A binder for this site on an HxlR family transcriptional regulator has to deal with a surface of mixed character. Arginines give it considerable positive charge, but glutamates lie among them, along with nonpolar proline and leucine side chains. The problem is to cover the nonpolar parts while leaving the charged groups with suitable partners or access to water. Every structure and every effect on binding described here is a computational prediction, not an experimental measurement.

Target sequence: MTRLRAQDTNVCGVTAAIAVIDGKWKTSLLWLLESGPHRPGELRRRLPGISEKVLTQALREMEADGLVDREVHDVVPPKTVYSLTAHGRELSELLGPLSDWGHRRLDRLTEAAAAS

Starting 65-residue minibinder: SEEELLDDMWDYLFYLEENIKTYEELIAASGGDAEYREARDYYEEEREEYKAIYDARLAAYLAAQ

The two are predicted to dock like this:
């Protein structure tokens, strides 16, 4: 939560939000976790191409930013389940309109490429 | 199902990677404690071996689709 605010008192709120979702996978993880708790293997299956190292790092960063909760069941082998916090769900809901804008931009780029 | 088995195997790889990262933090915080380095190396070896098994099983599954 405090990472960017502790570093710079003049950081724009949009810049702060973008920093939290940086990287290829964090927005996809937010979207997947909207449907409920997931094990890492379930997340991996729905995100083809992600390595265990990348998934681990992304989830650690999201946990540190207060976006996800990690529950570890003390069984053999240990079982870990991730879910959204209230903070993470709030951010995920705000991404909907941004995604709509992004899709319209992709349409513009597709039209420009076809016209050339 | 094979998908459920692959998910379970991935969960174990994730668990191994989590432990590696945790012991790396403990090593750094302790100035290089030998027991923490030994634990990290144990998990790293296990991860390397299990990753090879997982990759082979995943490849076989994808080829059969």
């Amino acid at each position: 939560m405090t990472r960017l605010r502790a570093q710079d008192t003049n950081v724009c709120g949009v810049t702060a939000a973008i920093a939290v979702i940086d990287g290829k996978w964090k927005t996809s993880l937010l979207w997947l976790l909207e449907s409920g708790p997931h094990r890492p293997g379930e997340l991996r299956r729905r995100l083809p191409g992600i390595s265990e190292k990348v998934l681990t790092q992304a989830l650690r960063e999201m946990e540190a930013d207060g976006l996800v909760d990690r529950e570890v069941h003390d069984v053999v082998p240990p079982k870990t389940v991730y879910s959204l916090t209230a903070h993470g769900r709030e951010l995920s809901e705000l991404l909907g309109p941004l995604s709509d804008w992004g899709h319209r931009r992709l349409d513009r780029l597709t039209e420009a490429a076809a016209a050339s | 199902s094979e998908e459920e088995l692959l998910d379970d195997m991935w969960d174990y790889l994730f668990y191994l990677e989590e432990n590696i990262k945790t012991y790396e933090e403990l090593i750094a915080a302790s100035g290089g404690d030998a027991e923490y380095r030994e634990a990290r190396d144990y998990y790293e070896e296990e991860r390397e071996e299990y990753k090879a098994i997982y990759d082979a099983r995943l490849a076989a599954y994808l080829a059969a689709q």

Each trial mutates the incumbent, meaning the best binder so far, and is judged against it.

## Trial 1: E4D and D7N

Combining E4D and D7N, early in the binder's first helix, is expected to hurt binding. Glu4 only grazes the target's Arg39, whereas Asp7 rests against the target's Gly41 and Arg45 and forms a salt bridge with the latter. Asparagine keeps aspartate's shape but loses its charge, which makes that salt bridge the likelier source of trouble. The variant has no reliable pose, however, and the mutations cannot be separated.

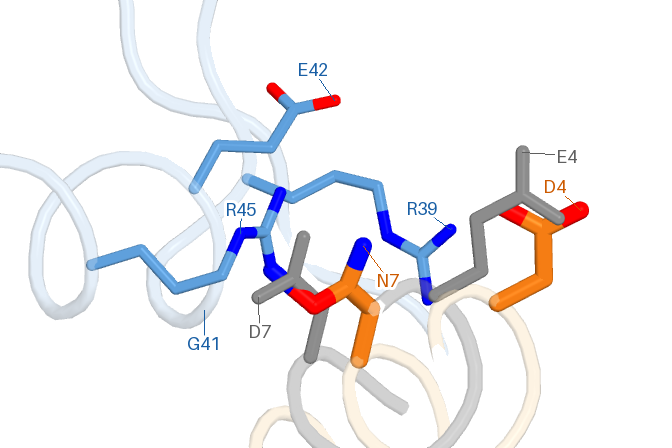
E4D and D7N near the target's Arg39, Gly41, Glu42 and Arg45, with old side chains in gray, new ones in orange and target residues in blue. These views use one predicted model apiece and draw its polar contacts as dashes; the discussion ignores those that don't recur across predictions.

## Trial 2: D11S and F14T

With D11S and F14T in the first helix, predicted binding is sharply reduced, and the binder cannot be placed with confidence. In the incumbent, Asp11 pairs with the target's Arg39 and hydrogen-bonds to the backbone of its Gly41. Phe14 covers a largely nonpolar patch formed by the target's Pro40, Leu55, Thr56, Leu59 and Tyr82. Serine cannot make a salt bridge and threonine is much smaller than a phenyl ring, so either loss could be costly.

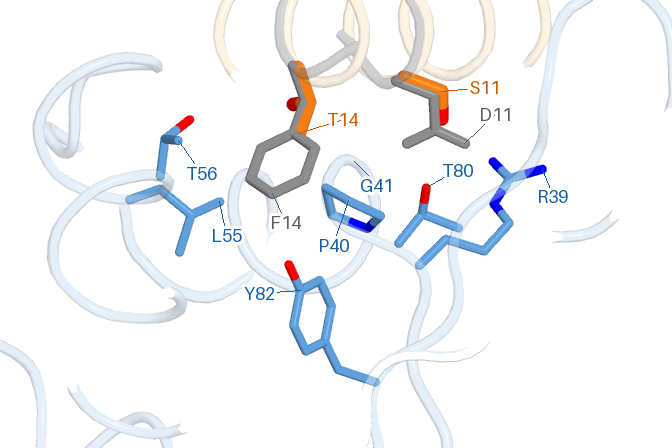
D11S and F14T, laid onto the earlier design's pose, with the target's Arg39, Pro40, Gly41, Leu55, Thr56 and Tyr82.

## Trial 3: W10R and Y54A

The variant carrying W10R in the first helix and Y54A in the second underperforms in silico. The incumbent's Trp10 lies against the target's Pro40, Gly41, Arg44, Ser51 and Glu52, and its Tyr54 hydrogen-bonds to that same Arg44. An arginine at position 10 would bring positive charge close to Arg44, while alanine removes the hydrogen-bonding group. Both explanations are inferences, since no dependable pose emerges.

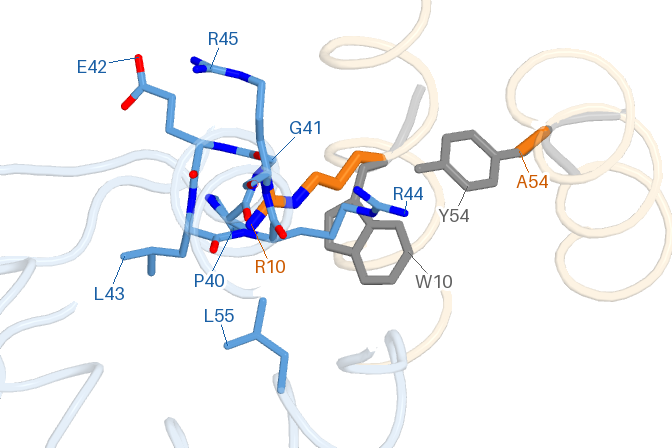
W10R and Y54A, laid onto the earlier design's pose, near the target's Pro40, Gly41, Arg44, Arg45 and Leu55.

## Trial 4: K21L

K21L, farther along the first helix, leaves predicted binding essentially unchanged. Lys21 touches the target's Thr56 and Arg60, while leucine touches only Thr56. Removing a positive charge beside an arginine may offset the loss in reach. Elsewhere, the binder's Glu18 trades its salt bridge with the target's Arg60 for a hydrogen bond to the target's Tyr82. The incumbent keeps its lysine.

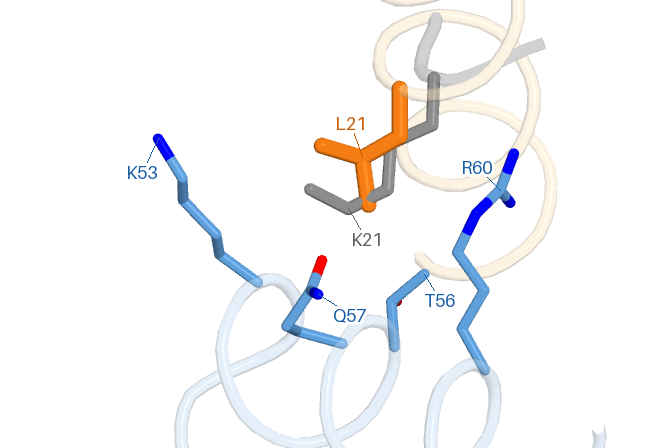
K21L beside the target's Lys53, Thr56, Gln57 and Arg60.

## Trial 5: D7E and Y54F

D7E and Y54F together are predicted to be damaging, and the model no longer settles on a pose. Both look conservative, but glutamate moves the carboxylate that pairs with the target's Arg45 outward by a carbon, and phenylalanine lacks the hydroxyl that bonds to the target's Arg44. Preserving charge and ring shape appears to be insufficient at one or both positions, so the starting design remains the incumbent.

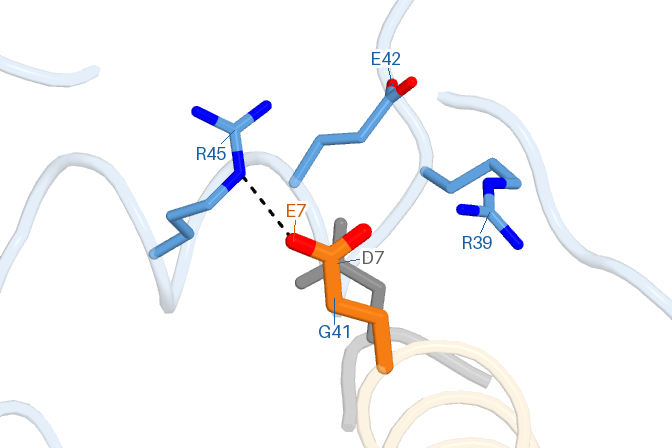
D7E near the target's Arg39, Gly41, Glu42 and Arg45.

## Trial 6: E17Q and K21M

Predicted binding is improved by E17Q and K21M, which sit a turn apart on the first helix. Gln17 keeps the glutamate's contacts with the target's Glu52, Lys53 and Thr56, but no longer holds a negative charge next to Glu52. Met21 keeps the lysine's contacts with the target's Thr56 and Arg60 and extends them to Lys53 and Gln57. Long, flexible and neutral, methionine can lie along these side chains without repelling the basic ones, and it covers more than leucine does in trial 4.

The gain comes even though the binder's Glu18 loses its salt bridge to the target's Arg60. Neither mutation can be credited alone, and both pass into the new incumbent.

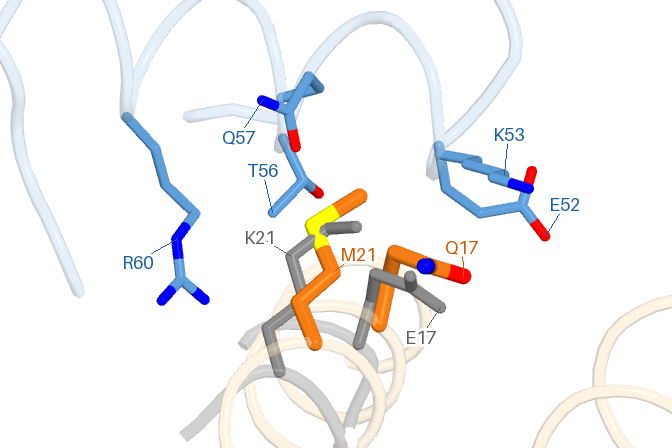
E17Q and K21M against the target's Glu52, Lys53, Thr56, Gln57 and Arg60.

## Trial 7: D11E and E25Y

Introducing D11E and E25Y is expected to reduce affinity, and the pose becomes uncertain. These first-helix acids form salt bridges in the incumbent, Asp11 with the target's Arg39 and Glu25 with its Arg60. Tyrosine gives up the latter charge pair. Glutamate preserves the charge at position 11, but may be too long to engage Arg39 and the target's Gly41 backbone at once.

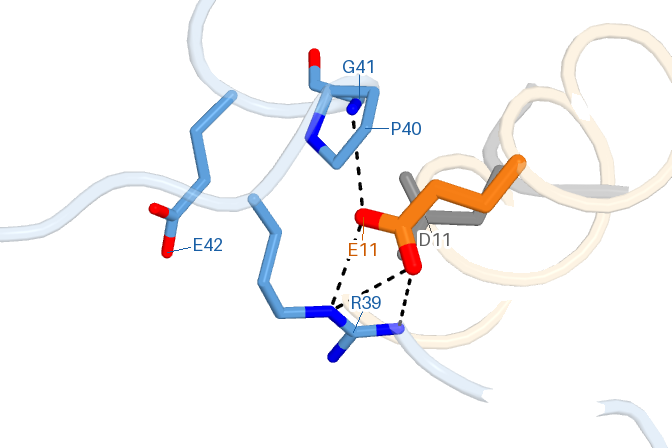
D11E beside the target's Arg39, Pro40, Gly41 and Glu42.

## Trial 8: Q17D

On its own, Q17D lowers predicted binding. Gln17 lies against the target's Glu52, Lys53 and Thr56, and the aspartate variant offers no trustworthy pose for comparison. Aspartate is shorter, is less favorable in a helix, and restores negative charge near Glu52. Any of these could contribute, and glutamine stays.

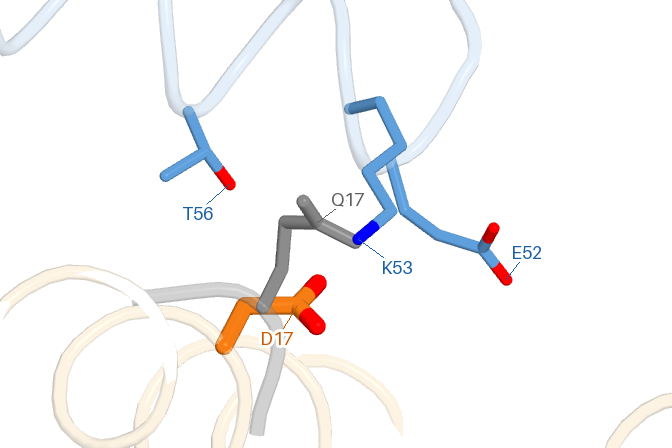
Q17D near the target's Glu52, Lys53 and Thr56.

## Trial 9: E25D

E25D is predicted to be tolerated, with no clear gain. The shorter acid still forms a salt bridge with the target's Arg60. At this end of the contact surface, a flexible arginine can probably adjust to either length. The incumbent retains Glu25.

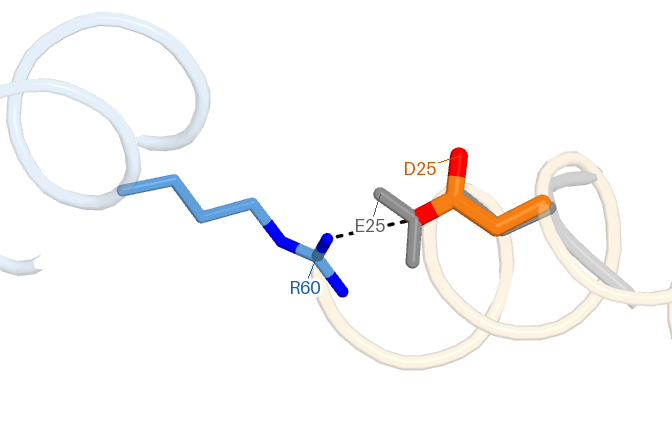
E25D with the target's Arg60.

## Trial 10: W10E and Q17T

The pairing of W10E with Q17T is expected to hurt. Glu10 makes salt bridges with the target's Arg44 and Arg45 and still touches its Gly41, but abandons the tryptophan's contacts with Pro40, Ser51, Glu52 and Leu55. Thr17 hydrogen-bonds to the target's Glu52 in place of glutamine's broader packing, and the binder's Tyr54 loses its bond to Arg44.

The new polar interactions apparently fail to repay the lost packing. That is chemically plausible, because charged groups must shed water to pair, whereas burying a ring is usually favorable. Neither mutation is kept.

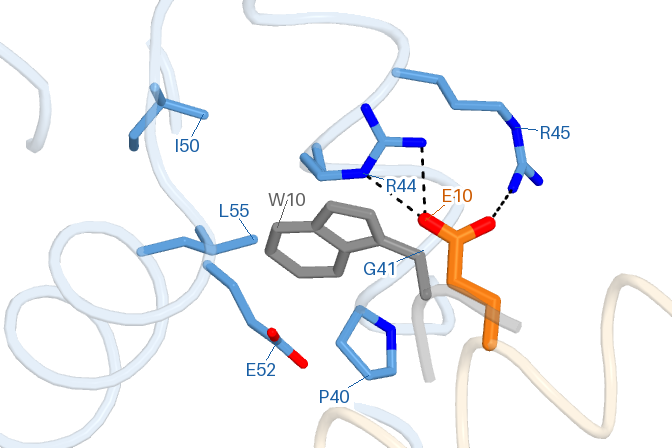
W10E among the target's Pro40, Gly41, Arg44, Arg45, Glu52 and Leu55.

## Trial 11: F14P and Q17N

F14P with Q17N is predicted to be severely damaging and yields no credible pose. Proline removes the ring that covers the target's Leu55, Leu59 and their neighbors. It also lacks the backbone NH needed in the middle of a helix, so it may distort the binder itself. Asparagine, meanwhile, shortens the side chain facing the target's Glu52, Lys53 and Thr56.

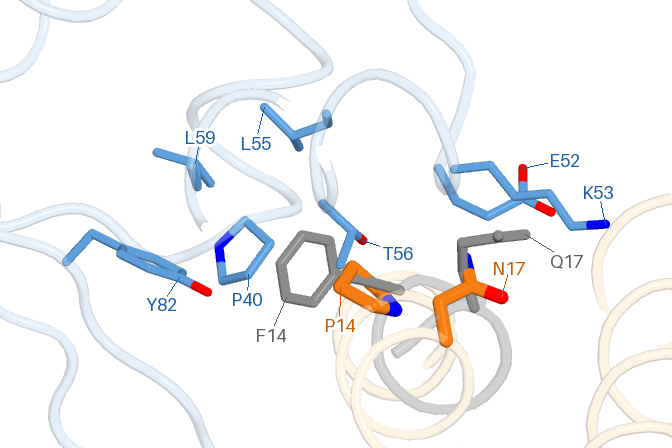
F14P and Q17N near the target's Pro40, Glu52, Lys53, Leu55, Thr56, Leu59 and Tyr82.

## Trial 12: L13W and Q17K

L13W and Q17K make little net difference to predicted binding. Tryptophan rests on the target's Glu52, which Leu13 only brushes, while Lys17 makes just glancing contact with the target's Glu52 and Thr56. The rest of the first helix shows similar give and take: Tyr12 gains the target's Pro78 and Tyr15 its Val72, but Trp10 loses its Ser51 and Phe14 its Leu59. Gains and losses seem to cancel, and the incumbent stands.

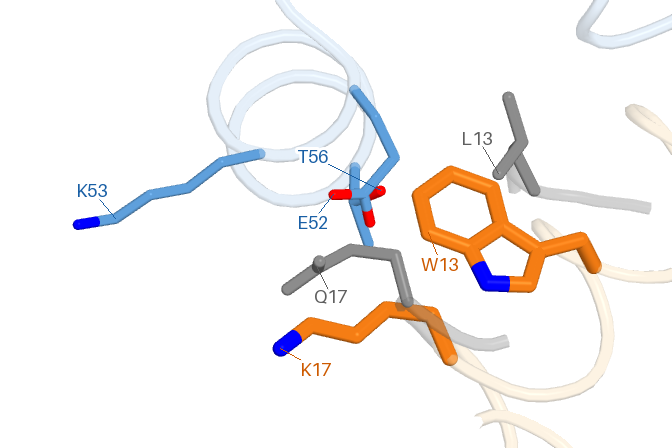
L13W and Q17K beside the target's Glu52, Lys53 and Thr56.

## Trial 13: D8W and F14L

A binder with D8W and F14L underperforms in silico, with no well-defined pose. Tryptophan cannot replace Asp8's salt bridge to the target's Arg39. Leucine keeps position 14 hydrophobic, but may not span the target's patch from Pro40 to Leu59 and Tyr82 as the flat ring does. Every replacement of Phe14 so far accompanies a predicted loss, although always alongside another mutation.

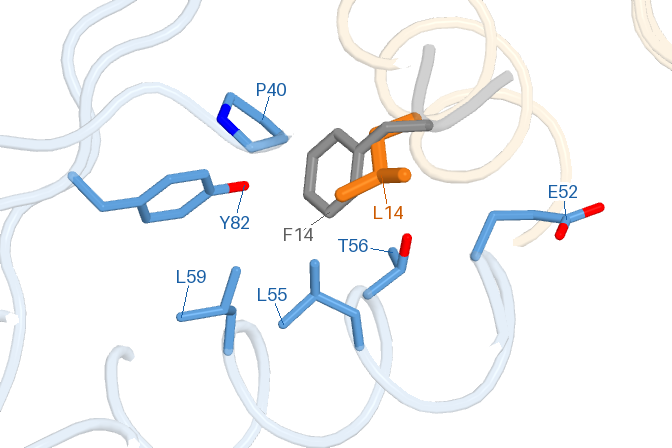
F14L facing the target's Pro40, Glu52, Leu55, Thr56, Leu59 and Tyr82.

## Trial 14: R47Q and K51R

R47Q and K51R, both in the second helix, are expected to enhance affinity. Beforehand, Arg47 forms a salt bridge with the target's Glu52 while Lys51 merely leans on it. Afterward, Arg51 supplies the salt bridge, and Gln47 both packs against Glu52 and hydrogen-bonds to it.

One positive partner plus a neutral hydrogen-bond donor may suit this glutamate better than two cations, particularly with the target's Lys53 next door. The individual contributions are unresolved, and both mutations are carried forward.

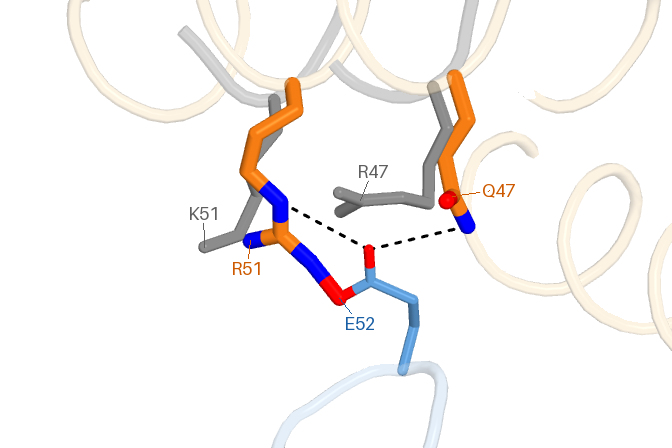
R47Q and K51R around the target's Glu52.

## Trial 15: E3D

Predicted binding is effectively unchanged by E3D, near the binder's N-terminus. Glu3 only skims the target's Arg45, and the shorter aspartate makes no lasting contact with the target. There seems to be little to lose at this edge position, and the mutation is not adopted.

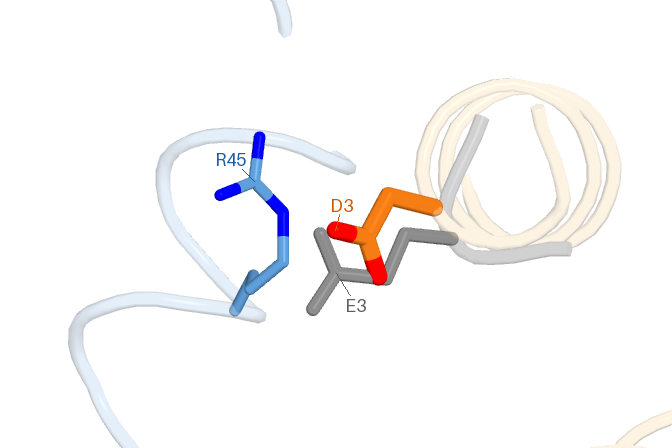
E3D near the target's Arg45.

## Trial 16: D11Q and L13Y

Together, D11Q and L13Y are expected to hurt a great deal, and no convincing pose is found. Glutamine cannot reproduce Asp11's salt bridge with the target's Arg39, and its extra length may disturb the bond to the target's Gly41 backbone. Leu13 has only marginal contact with the target's Glu52, and a bulky tryptophan is accommodated there in trial 12. Suspicion therefore falls mainly on position 11, though tyrosine is not cleared.

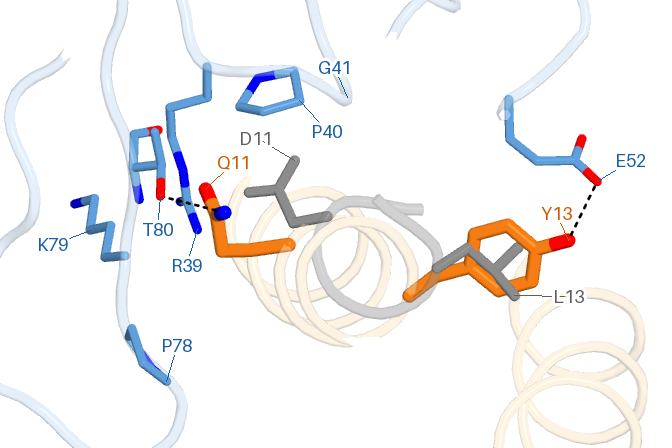
D11Q and L13Y near the target's Arg39, Pro40, Gly41, Glu52 and Pro78.

## Trial 17: W10F

The single mutation W10F outperforms the incumbent in silico by a wide margin. Phenylalanine touches the same target residues as tryptophan: Pro40, Gly41, Arg44, Ser51, Glu52 and Leu55. The binder's Glu18 and Thr22 actually lose hydrogen bonds to the target's Arg60, so the contacts do not explain the gain.

The smaller ring may simply seat more comfortably, with no indole NH to satisfy. That reading also fits the predicted losses in variants with arginine or glutamate here, which offer no aromatic ring. Phe10 joins the incumbent.

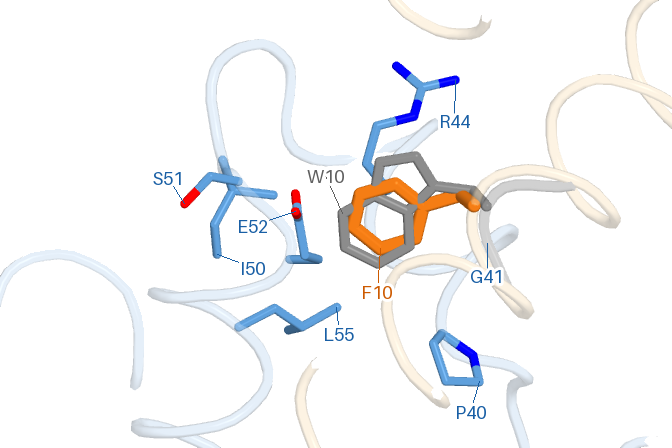
W10F among the target's Pro40, Gly41, Arg44, Ser51, Glu52 and Leu55.

## Trial 18: E3Q and R51K

E3Q and R51K are predicted to be tolerated, without a clear advantage. In the current model Glu3 rests on the target's Arg45, and glutamine does likewise. Lys51 keeps the salt bridge to the target's Glu52 and also packs against it, though the binder's Gln47 loses its hydrogen bond there. Either cation seems to serve at position 51, hinting that arginine itself may not be the key to trial 14. Neither mutation is retained.

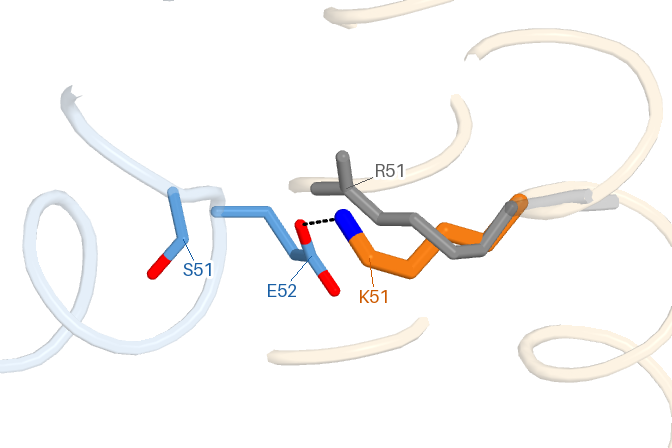
R51K beside the target's Ser51 and Glu52.

## Trial 19: E3Q

Taken alone, E3Q leaves predicted binding about where it is. Both side chains lie against the target's Arg45 without forming a salt bridge, which probably explains why the charge is dispensable. This also suggests that trial 18 conceals no large opposing effects. Glu3 remains.

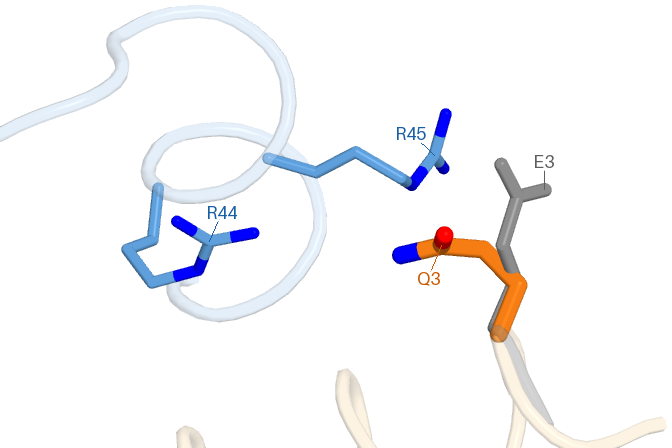
E3Q near the target's Arg44 and Arg45.

## The resulting design

The overall best is the incumbent from trial 17, carrying W10F, E17Q, K21M, R47Q and K51R. Its predicted binding is greatly improved over the start, and its interface is modelled with confidence.

Final sequence: SEEELLDDMFDYLFYLQENIMTYEELIAASGGDAEYREARDYYEEEQEEYRAIYDARLAAYLAAQ

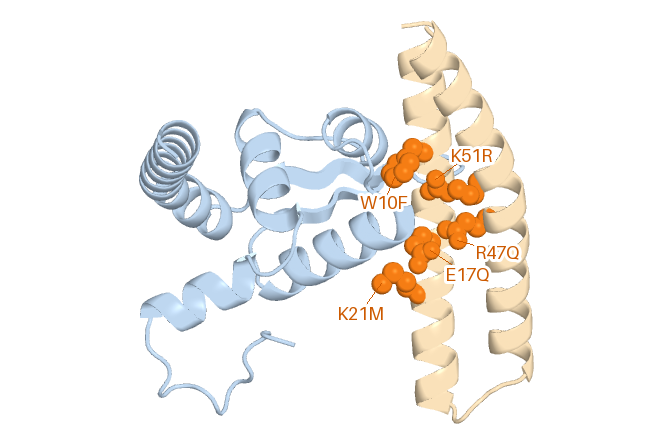
The whole final complex, with the target in pale blue, the binder in pale orange and side chains that differ from the start as orange spheres.

## What this target wants

The predictions favor a first helix with an aromatic center. The binder's Phe10 and Phe14 share the target's Pro40 and Leu55, with Phe14 extending to Leu59 and Tyr82, while its Tyr12 and Tyr15 rest on the target's loop at Pro77 and Pro78. Phenylalanine over tryptophan at position 10 is the clearest isolated preference.

Around that center, the models favor acids facing the target's arginines: Asp7 for Arg45, Asp8 and Asp11 for Arg39, Glu18 for Arg70, and either acid at position 25 for Arg60. Asp11, which also bonds to the target's Gly41 backbone, looks especially worth preserving. The target's mixed stretch from Glu52 to Arg60 is best served by the long, neutral Gln17 and Met21. From the second helix, the favored arrangement gives the target's Glu52 a glutamine at position 47 and a cation at 51, and gives its Arg44 the hydroxyl of Tyr54. Position 3 appears permissive.

The predictions argue against charge at position 10, smaller side chains or proline at 14, short polar residues at 17, and even conservative replacements of Asp7 or Asp11. Apart from Q17D, those warnings come from paired mutations, so they are less certain for any one position.